Engineer: The surface our binder covers is a mostly helical, largely hydrophobic patch on a STAS/SEC14 domain-containing protein from a Rhodospirillaceae bacterium.

The target sequence is: MIEILPESQDNLVFLRAVAKLTDAEYQKLIPELESLLEKHGTARIYCDITEMEGWELAAAWDDFAFGVKHWNDFTKLALLGNQRWEELSVKIGDKLTKADVRYFPEEEKEAALAWISAA

The starting 79-residue minibinder is: SRFLPYLYALWALGYLMGNLGPSPHSERARRVADAAIDAVEDILDNSDDEEAMERAAFILSQAVSEIRRILREEEEEQQ

Structure prediction before any mutation:
Amino acid sequence: MIEILPESQDNLVFLRAVAKLTDAEYQKLIPELESLLEKHGTARIYCDITEMEGWELAAAWDDFAFGVKHWNDFTKLALLGNQRWEELSVKIGDKLTKADVRYFPEEEKEAALAWISAA
Amino acid sequence: SRFLPYLYALWALGYLMGNLGPSPHSERARRVADAAIDAVEDILDNSDDEEAMERAAFILSQAVSEIRRILREEEEEQQ
Repeated sequence: MIEILPESQDNLVFLRAVAKLTDAEYQKLIPELESLLEKHGTARIYCDITEMEGWELAAAWDDFAFGVKHWNDFTKLALLGNQRWEELSVKIGDKLTKADVRYFPEEEKEAALAWISAA
Repeated sequence: SRFLPYLYALWALGYLMGNLGPSPHSERARRVADAAIDAVEDILDNSDDEEAMERAAFILSQAVSEIRRILREEEEEQQ
């Protein structure tokens, strides 16, 4: 499951992933995110994947395709996670994009929230 | 794009790692990934020019290939 949390407002979006992510969920999520980007031009994203346990191939591909399509449409991205591959992905993403992309370990959730909330 | 092989390798690694479980094959895959991550971090801590990015992409691609082989072994053993 992946969902937009109720704390989201304007172009600041809070996402949470739990258990297995399906493509059907991504197909619902993407139009909402694209509508927000069309309205505001850019977005800030907080994504909590600490409870993620897997994903369908189509979901993983759609996530990747969305990121490539909107490569320059984000200003800040915070990834809350608990695995080394996630941290490496963030480090590389930060080097390759204009966005400020940061990894926060699970125990630093409050720091992640503070950072993403600061414009 | 000259970054596409790098992004593809990273995507493939993330897909495989995100689907690992608690099995012995998954633990072997994690160790392969850990070694690749160590090597890539060392490269990127010292340089981020095009050659460094190409070396990092190659290491990640090799890790992806080995992890896929490990997981294929697991599938075959379960049949």

Analyst: The binder's first helix lies against target aromatics, including Trp55, Phe64 and Trp85. Its second forms salt bridges with target Arg84 and Lys91. All structures and binding outcomes here are computed, not measured.

Engineer: Is the binder variant with Asp38Ser, Val40Ile and Asp45Phe predicted to bind more poorly than the start?

Analyst: Yes, far more poorly, with no reliable pose. Removing the second helix's salt bridges from Asp38 and Asp45 to target Arg84 and Lys91 may be responsible. The start remains the current lead.

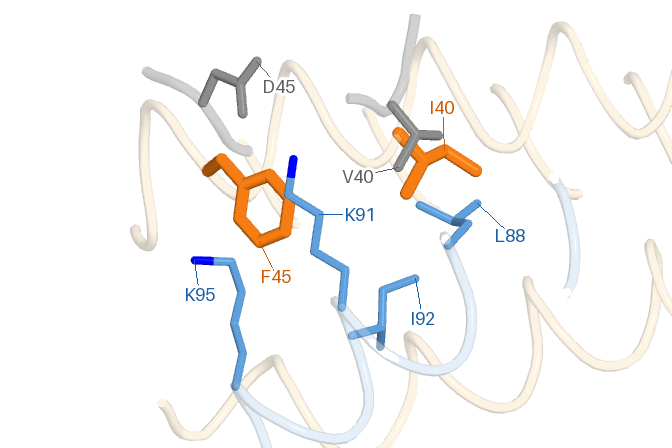
Asp45Phe and Val40Ile overlaid near target Leu88 and Lys91, with old side chains gray, new ones orange and target residues blue. Throughout, dashed lines are the polar contacts of just the one model drawn; the discussion ignores those that don't recur across predictions.

Engineer: Would Leu7Ala, Leu10Met and Gly14Ala help or hurt the modelled interaction?

Analyst: Hurt, greatly; no convincing complex forms. In the first helix, Leu7 touches target Phe64, Trp71 and Leu96, Leu10 meets target Ser89 and Ile92, and Gly14 grazes target Trp55 and Trp85. Blame cannot be divided.

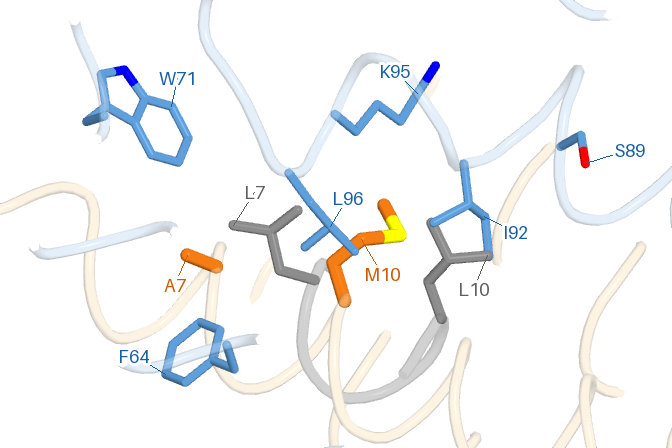
Leu10Met and Leu7Ala near target Phe64, Trp71 and Ile92.

Engineer: For Leu7Val, Tyr15Trp, Gly18Val and Ile37Tyr, indicate the direction of predicted binding.

Analyst: Sharply downward, without a dependable pose. Tyr15 rests on target Trp55, Gly18 hydrogen-bonds backbone to backbone with target Gly54, and Ile37 meets target Trp85. Enlarging all three may crowd the interface.

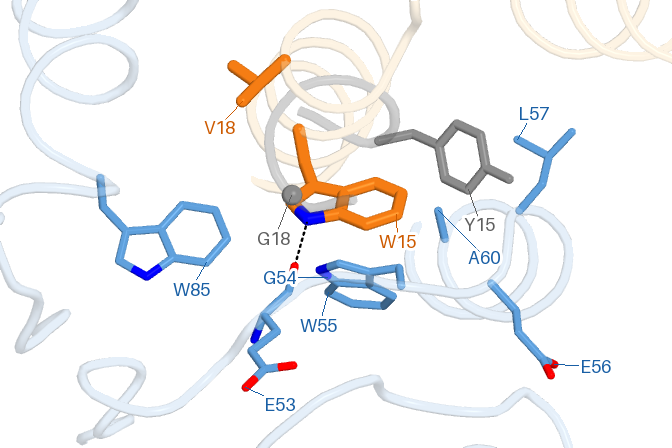
Tyr15Trp and Gly18Val near target Gly54, Trp55 and Leu57.

Engineer: Which way does computed affinity move with Leu10Ala, Gly14Arg and Gly18Ile?

Analyst: Far downward, and placement becomes uncertain. Alanine offers target Ile92 less packing, while the glycines probably leave room that such bulky replacements would overfill.

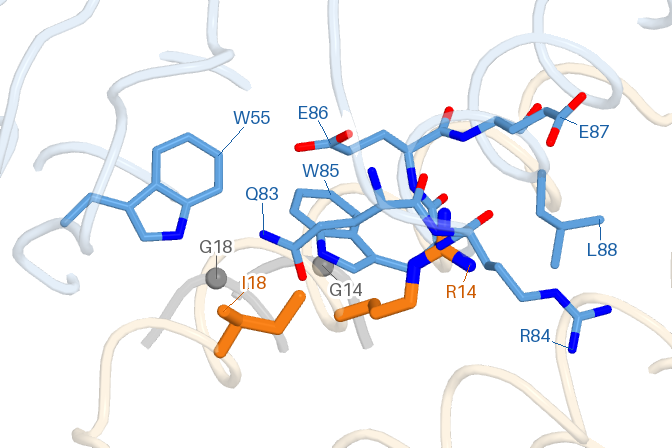
Gly18Ile and Gly14Arg overlaid near target Trp55 and Trp85.

Engineer: Do Leu7Ala, Asn19Thr, Gly21Pro and Asp34Glu improve or spoil predicted binding?

Analyst: They spoil it badly, leaving no trustworthy pose. Threonine may miss Asn19's hydrogen bond to the target's Trp55 backbone, and proline may distort the following loop. Glutamate keeps the charge Asp34 presents to target Arg84.

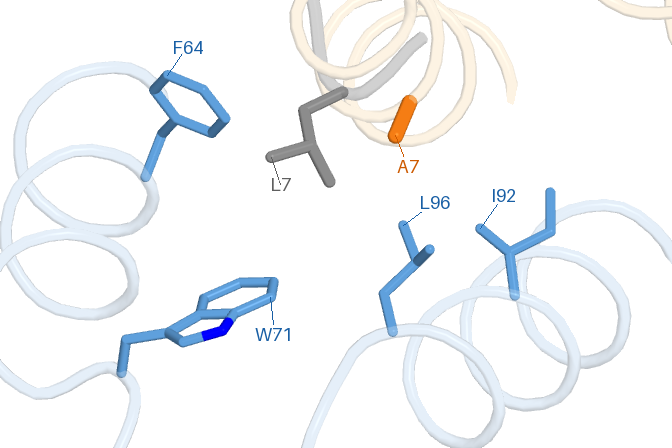
Leu7Ala overlaid near target Phe64, Trp71 and Leu96.

Engineer: Is the Trp11Tyr and Asp34Asn variant a poorer binder in the model?

Analyst: No, about equivalent, so the current lead stays. Trp11 touches target Leu57, Trp61 and Phe64 and hydrogen-bonds to the Ala60 backbone. Tyr11 keeps Phe64, reaches Trp55 and hydrogen-bonds to target Asp63 instead. Asn34 loses the Arg84 salt bridge, so a gain and a loss may cancel.

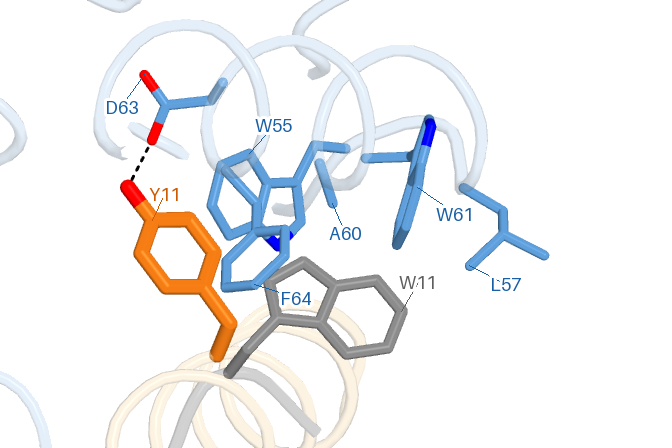
Trp11Tyr among target Trp55, Asp63 and Phe64.

Engineer: Would Leu7Glu, Asp38Asn, Asp45Tyr and Asp48Glu help or hurt?

Analyst: Hurt severely, with no credible docking predicted. Glu7 brings charge to a hydrophobic patch, and two acids that pair with target Arg84 and Lys91 disappear. Either could be costly.

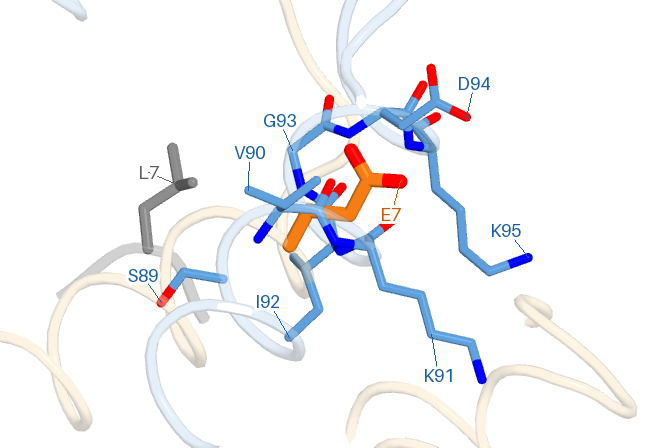
Leu7Glu overlaid near target Lys91, Ile92 and Lys95.

Engineer: Give the direction of change for Asn19Leu, Asp34Ser and Asp45Asn.

Analyst: Predicted binding deteriorates steeply, and no pose is reliable. Leucine's side chain cannot hydrogen-bond to target Trp55, and neutral replacements cannot form salt bridges with target Arg84 and Lys91. The losses probably compound.

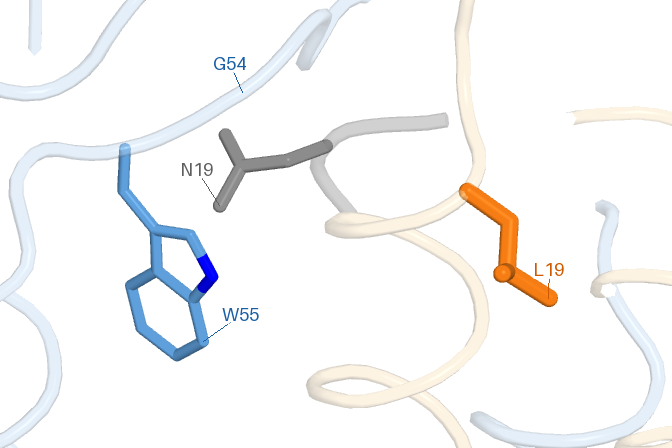
Asn19Leu overlaid beside target Gly54 and Trp55.

Engineer: Where does affinity go with Leu10Lys, Met17Ile, Asp38Thr and Asp45Ser?

Analyst: Far down in the prediction, without a settled pose. Lysine may bury a charge against target Ile92. Met17's contact with target Trp85 and two salt bridges are also at stake.

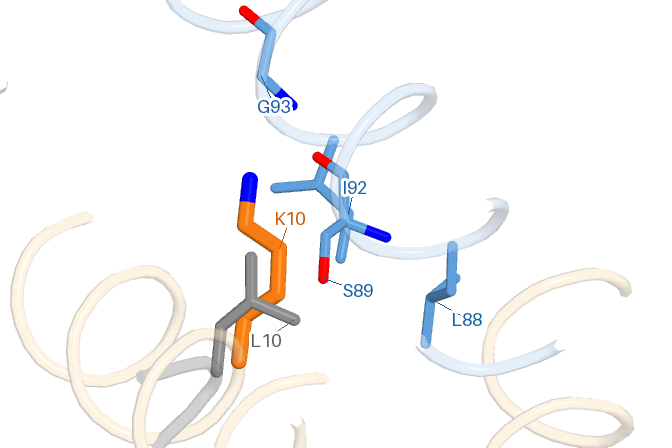
Leu10Lys overlaid near target Leu88, Ser89 and Ile92.

Engineer: Do Tyr6Leu, Trp11Tyr, Gly18Ala and Gln78Asn improve or spoil binding?

Analyst: They improve predicted binding greatly, making this the current lead. Tyr6 only brushes target Leu96, whereas Leu6 settles against target Ile92. Ala18 keeps the bond to target Gly54 and adds contact with Trp85. Tyr11 again bonds to target Asp63, now with the binder's Asp34 retained. Asn78 has no steady contact. Closer hydrophobic fit plausibly helps, but no substitution is isolated.

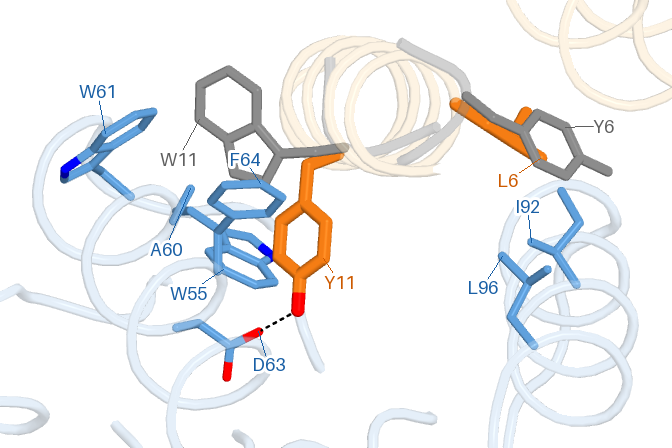
Trp11Tyr and Tyr6Leu near target Asp63, Phe64 and Ile92.

Engineer: Is the Phe3Leu, Ala18Leu and Glu41Ala variant predicted to be poorer than the current lead?

Analyst: Yes, plainly. Leu3 adds target Trp71, and Leu18 touches more of the target's Met52 to Gly54 loop. However, the hydrogen bonds from binder positions 18 and 19 vanish, as do Glu41's salt bridges to target Arg84 and Lys91. Extra packing apparently cannot compensate.

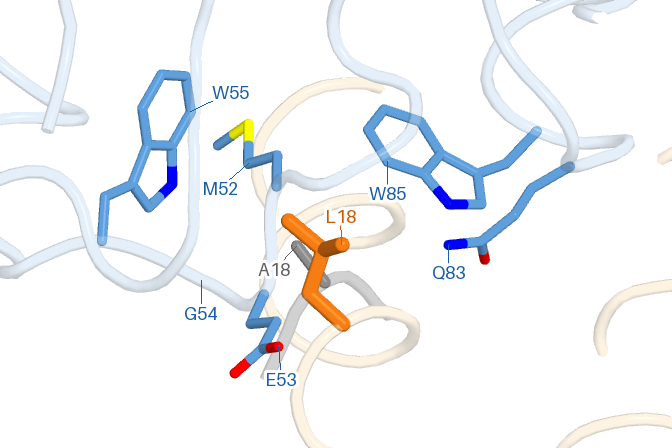
Ala18Leu near target Met52, Gly54 and Trp85.

Engineer: Would Phe3Arg and Leu10Ile help or hurt?

Analyst: Help, the model says, and this becomes the current lead. Both keep their target partners: Leu96 for position 3, and Leu88, Ser89 and Ile92 for position 10. Binder Leu7 and Tyr8 gain target Phe64, while two other contacts lapse. The contacts do not clearly explain the gain.

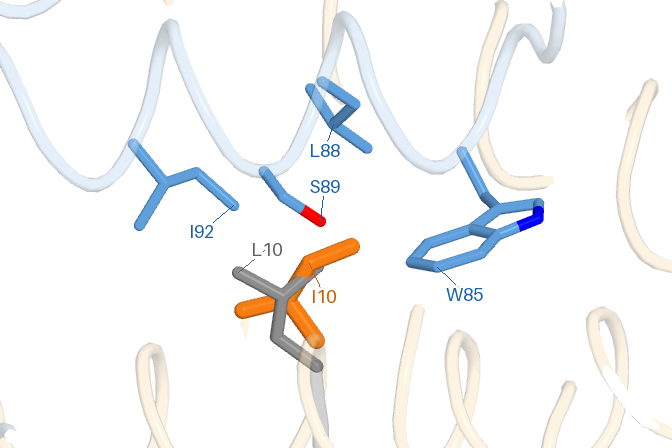
Leu10Ile against target Leu88, Ser89 and Ile92.

Engineer: Indicate the direction for Arg3Gln, Val40Ile and Leu44Tyr.

Analyst: Downward: predicted binding is weaker. Gln3 and Ile40 still touch target Leu96 and Leu88, respectively. Tyr44 still touches target Lys95 but loses Leu44's backbone hydrogen bond, and binder Asp45 loses target Lys91. Added bulk may shift the second helix.

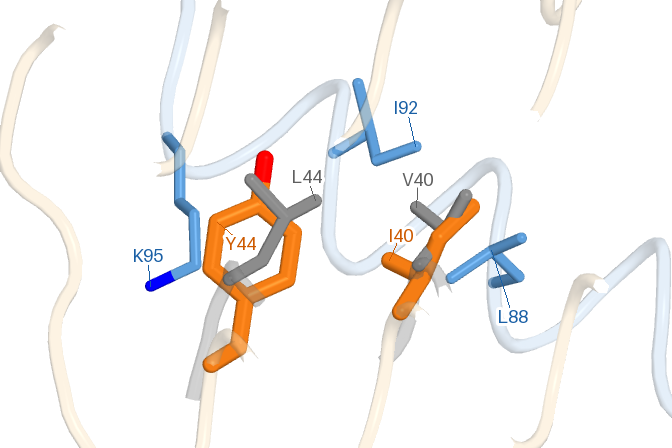
Leu44Tyr and Val40Ile near target Leu88 and Lys95.

Engineer: Which way does affinity move with Leu7Gln, Ala18Leu and Leu44Tyr?

Analyst: Steeply downward, with no dependable complex predicted. Glutamine puts a polar group against target Phe64 and Trp71, and the other two substitutions have each accompanied lost hydrogen bonds.

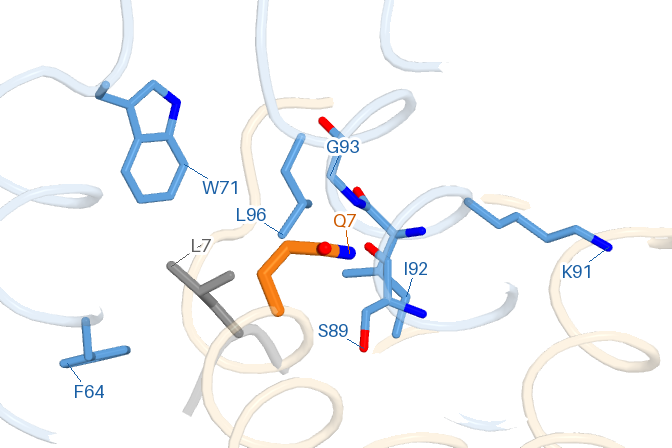
Leu7Gln overlaid near target Phe64 and Trp71.

Engineer: Do Arg2Ala, Leu7Ala and Glu54Arg improve or spoil binding?

Analyst: They improve it in the model, giving a new current lead. Ala7 keeps target Trp71 but releases Phe64. Binder Leu6 gains target Leu96, and Ala18 trades its Gly54 bond for contact with target Trp55. Binder positions 2 and 54 make no steady contact, so the cause is unclear. Leu7Ala also appears in two far weaker variants, so its companions or background evidently matter.

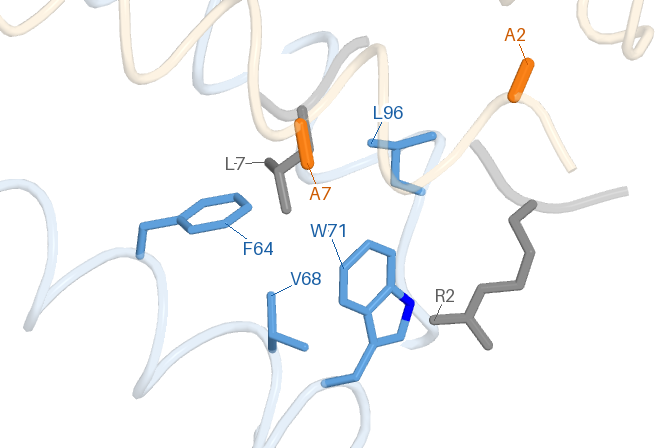
Leu7Ala and Arg2Ala, with target Phe64, Trp71 and Leu96.

Engineer: Is the Arg3Phe, Leu6Gly, Asp38Asn and Leu60Phe variant a poorer binder?

Analyst: Yes, far poorer by prediction, and it cannot be placed reliably. Glycine removes Leu6's packing against target Ile92 and Leu96 and may loosen the helix. Asn38 lacks the charge for target Arg84, and Phe60 may crowd the binder's third helix.

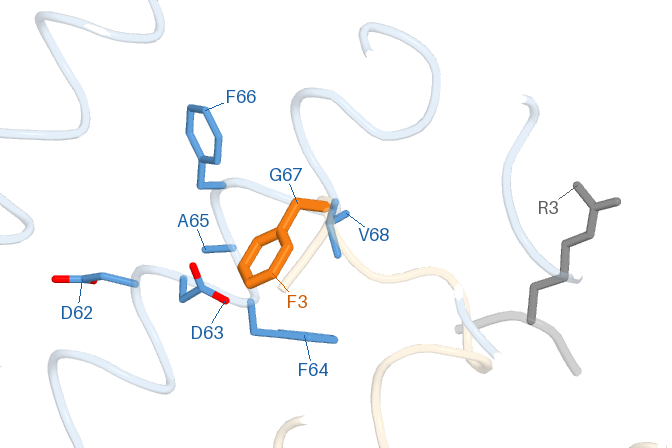
Arg3Phe overlaid near target Phe64 and Val68.

Engineer: Would Gly14Ile and Asn19Trp help or hurt?

Analyst: Hurt heavily, with no convincing pose computed. Isoleucine probably overfills the gap beside target Trp55 and Trp85, and tryptophan may be unable to reproduce Asn19's hydrogen bond.

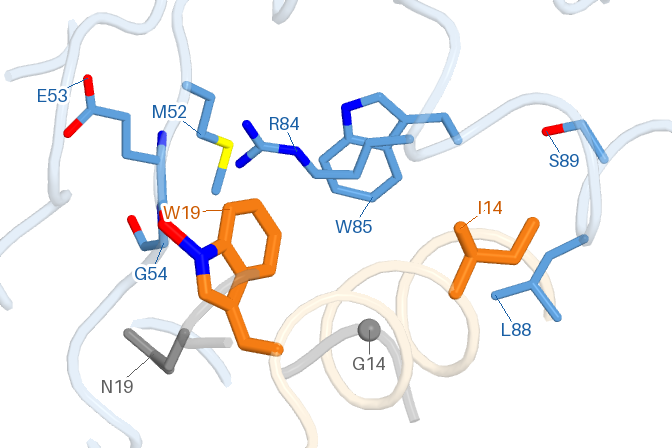
Asn19Trp and Gly14Ile overlaid near target Gly54 and Trp85.

Engineer: Which design is best overall?

Analyst: The current lead, with a confidently modelled interface and far better predicted binding than the start. It carries Arg2Ala, Phe3Arg, Tyr6Leu, Leu7Ala, Leu10Ile, Trp11Tyr, Gly18Ala, Glu54Arg and Gln78Asn.

Its sequence is: SARLPLAYAIYALGYLMANLGPSPHSERARRVADAAIDAVEDILDNSDDEEAMRRAAFILSQAVSEIRRILREEEEENQ

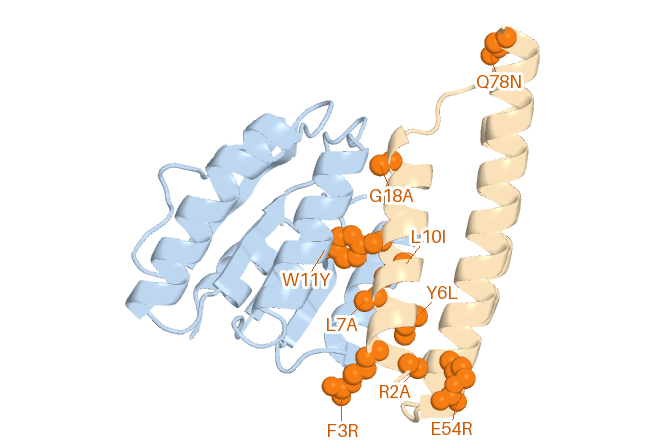
The final complex, with the target pale blue, the binder pale orange and changed side chains as orange spheres.

Engineer: What does this target want from a binder?

Analyst: The predictions favor aliphatic side chains at binder positions 6 and 10 against target Ile92, Tyr11 reaching target Asp63, and Tyr15 and Met17 against target Trp55 and Trp85, respectively. They favor small residues at 14 and 18, and Asn19 for the target's backbone. Position 7 accommodates leucine or, in the final background, alanine.

On the second helix, they favor hydrophobic Ile37, Val40 and Leu44, with acids at 34, 38, 41 and 45 facing target Arg84 and Lys91. They disfavor charge at 7 or 10, bulk at 14, 18 or 44, and stripping several acids, though these lessons all come from combined substitutions.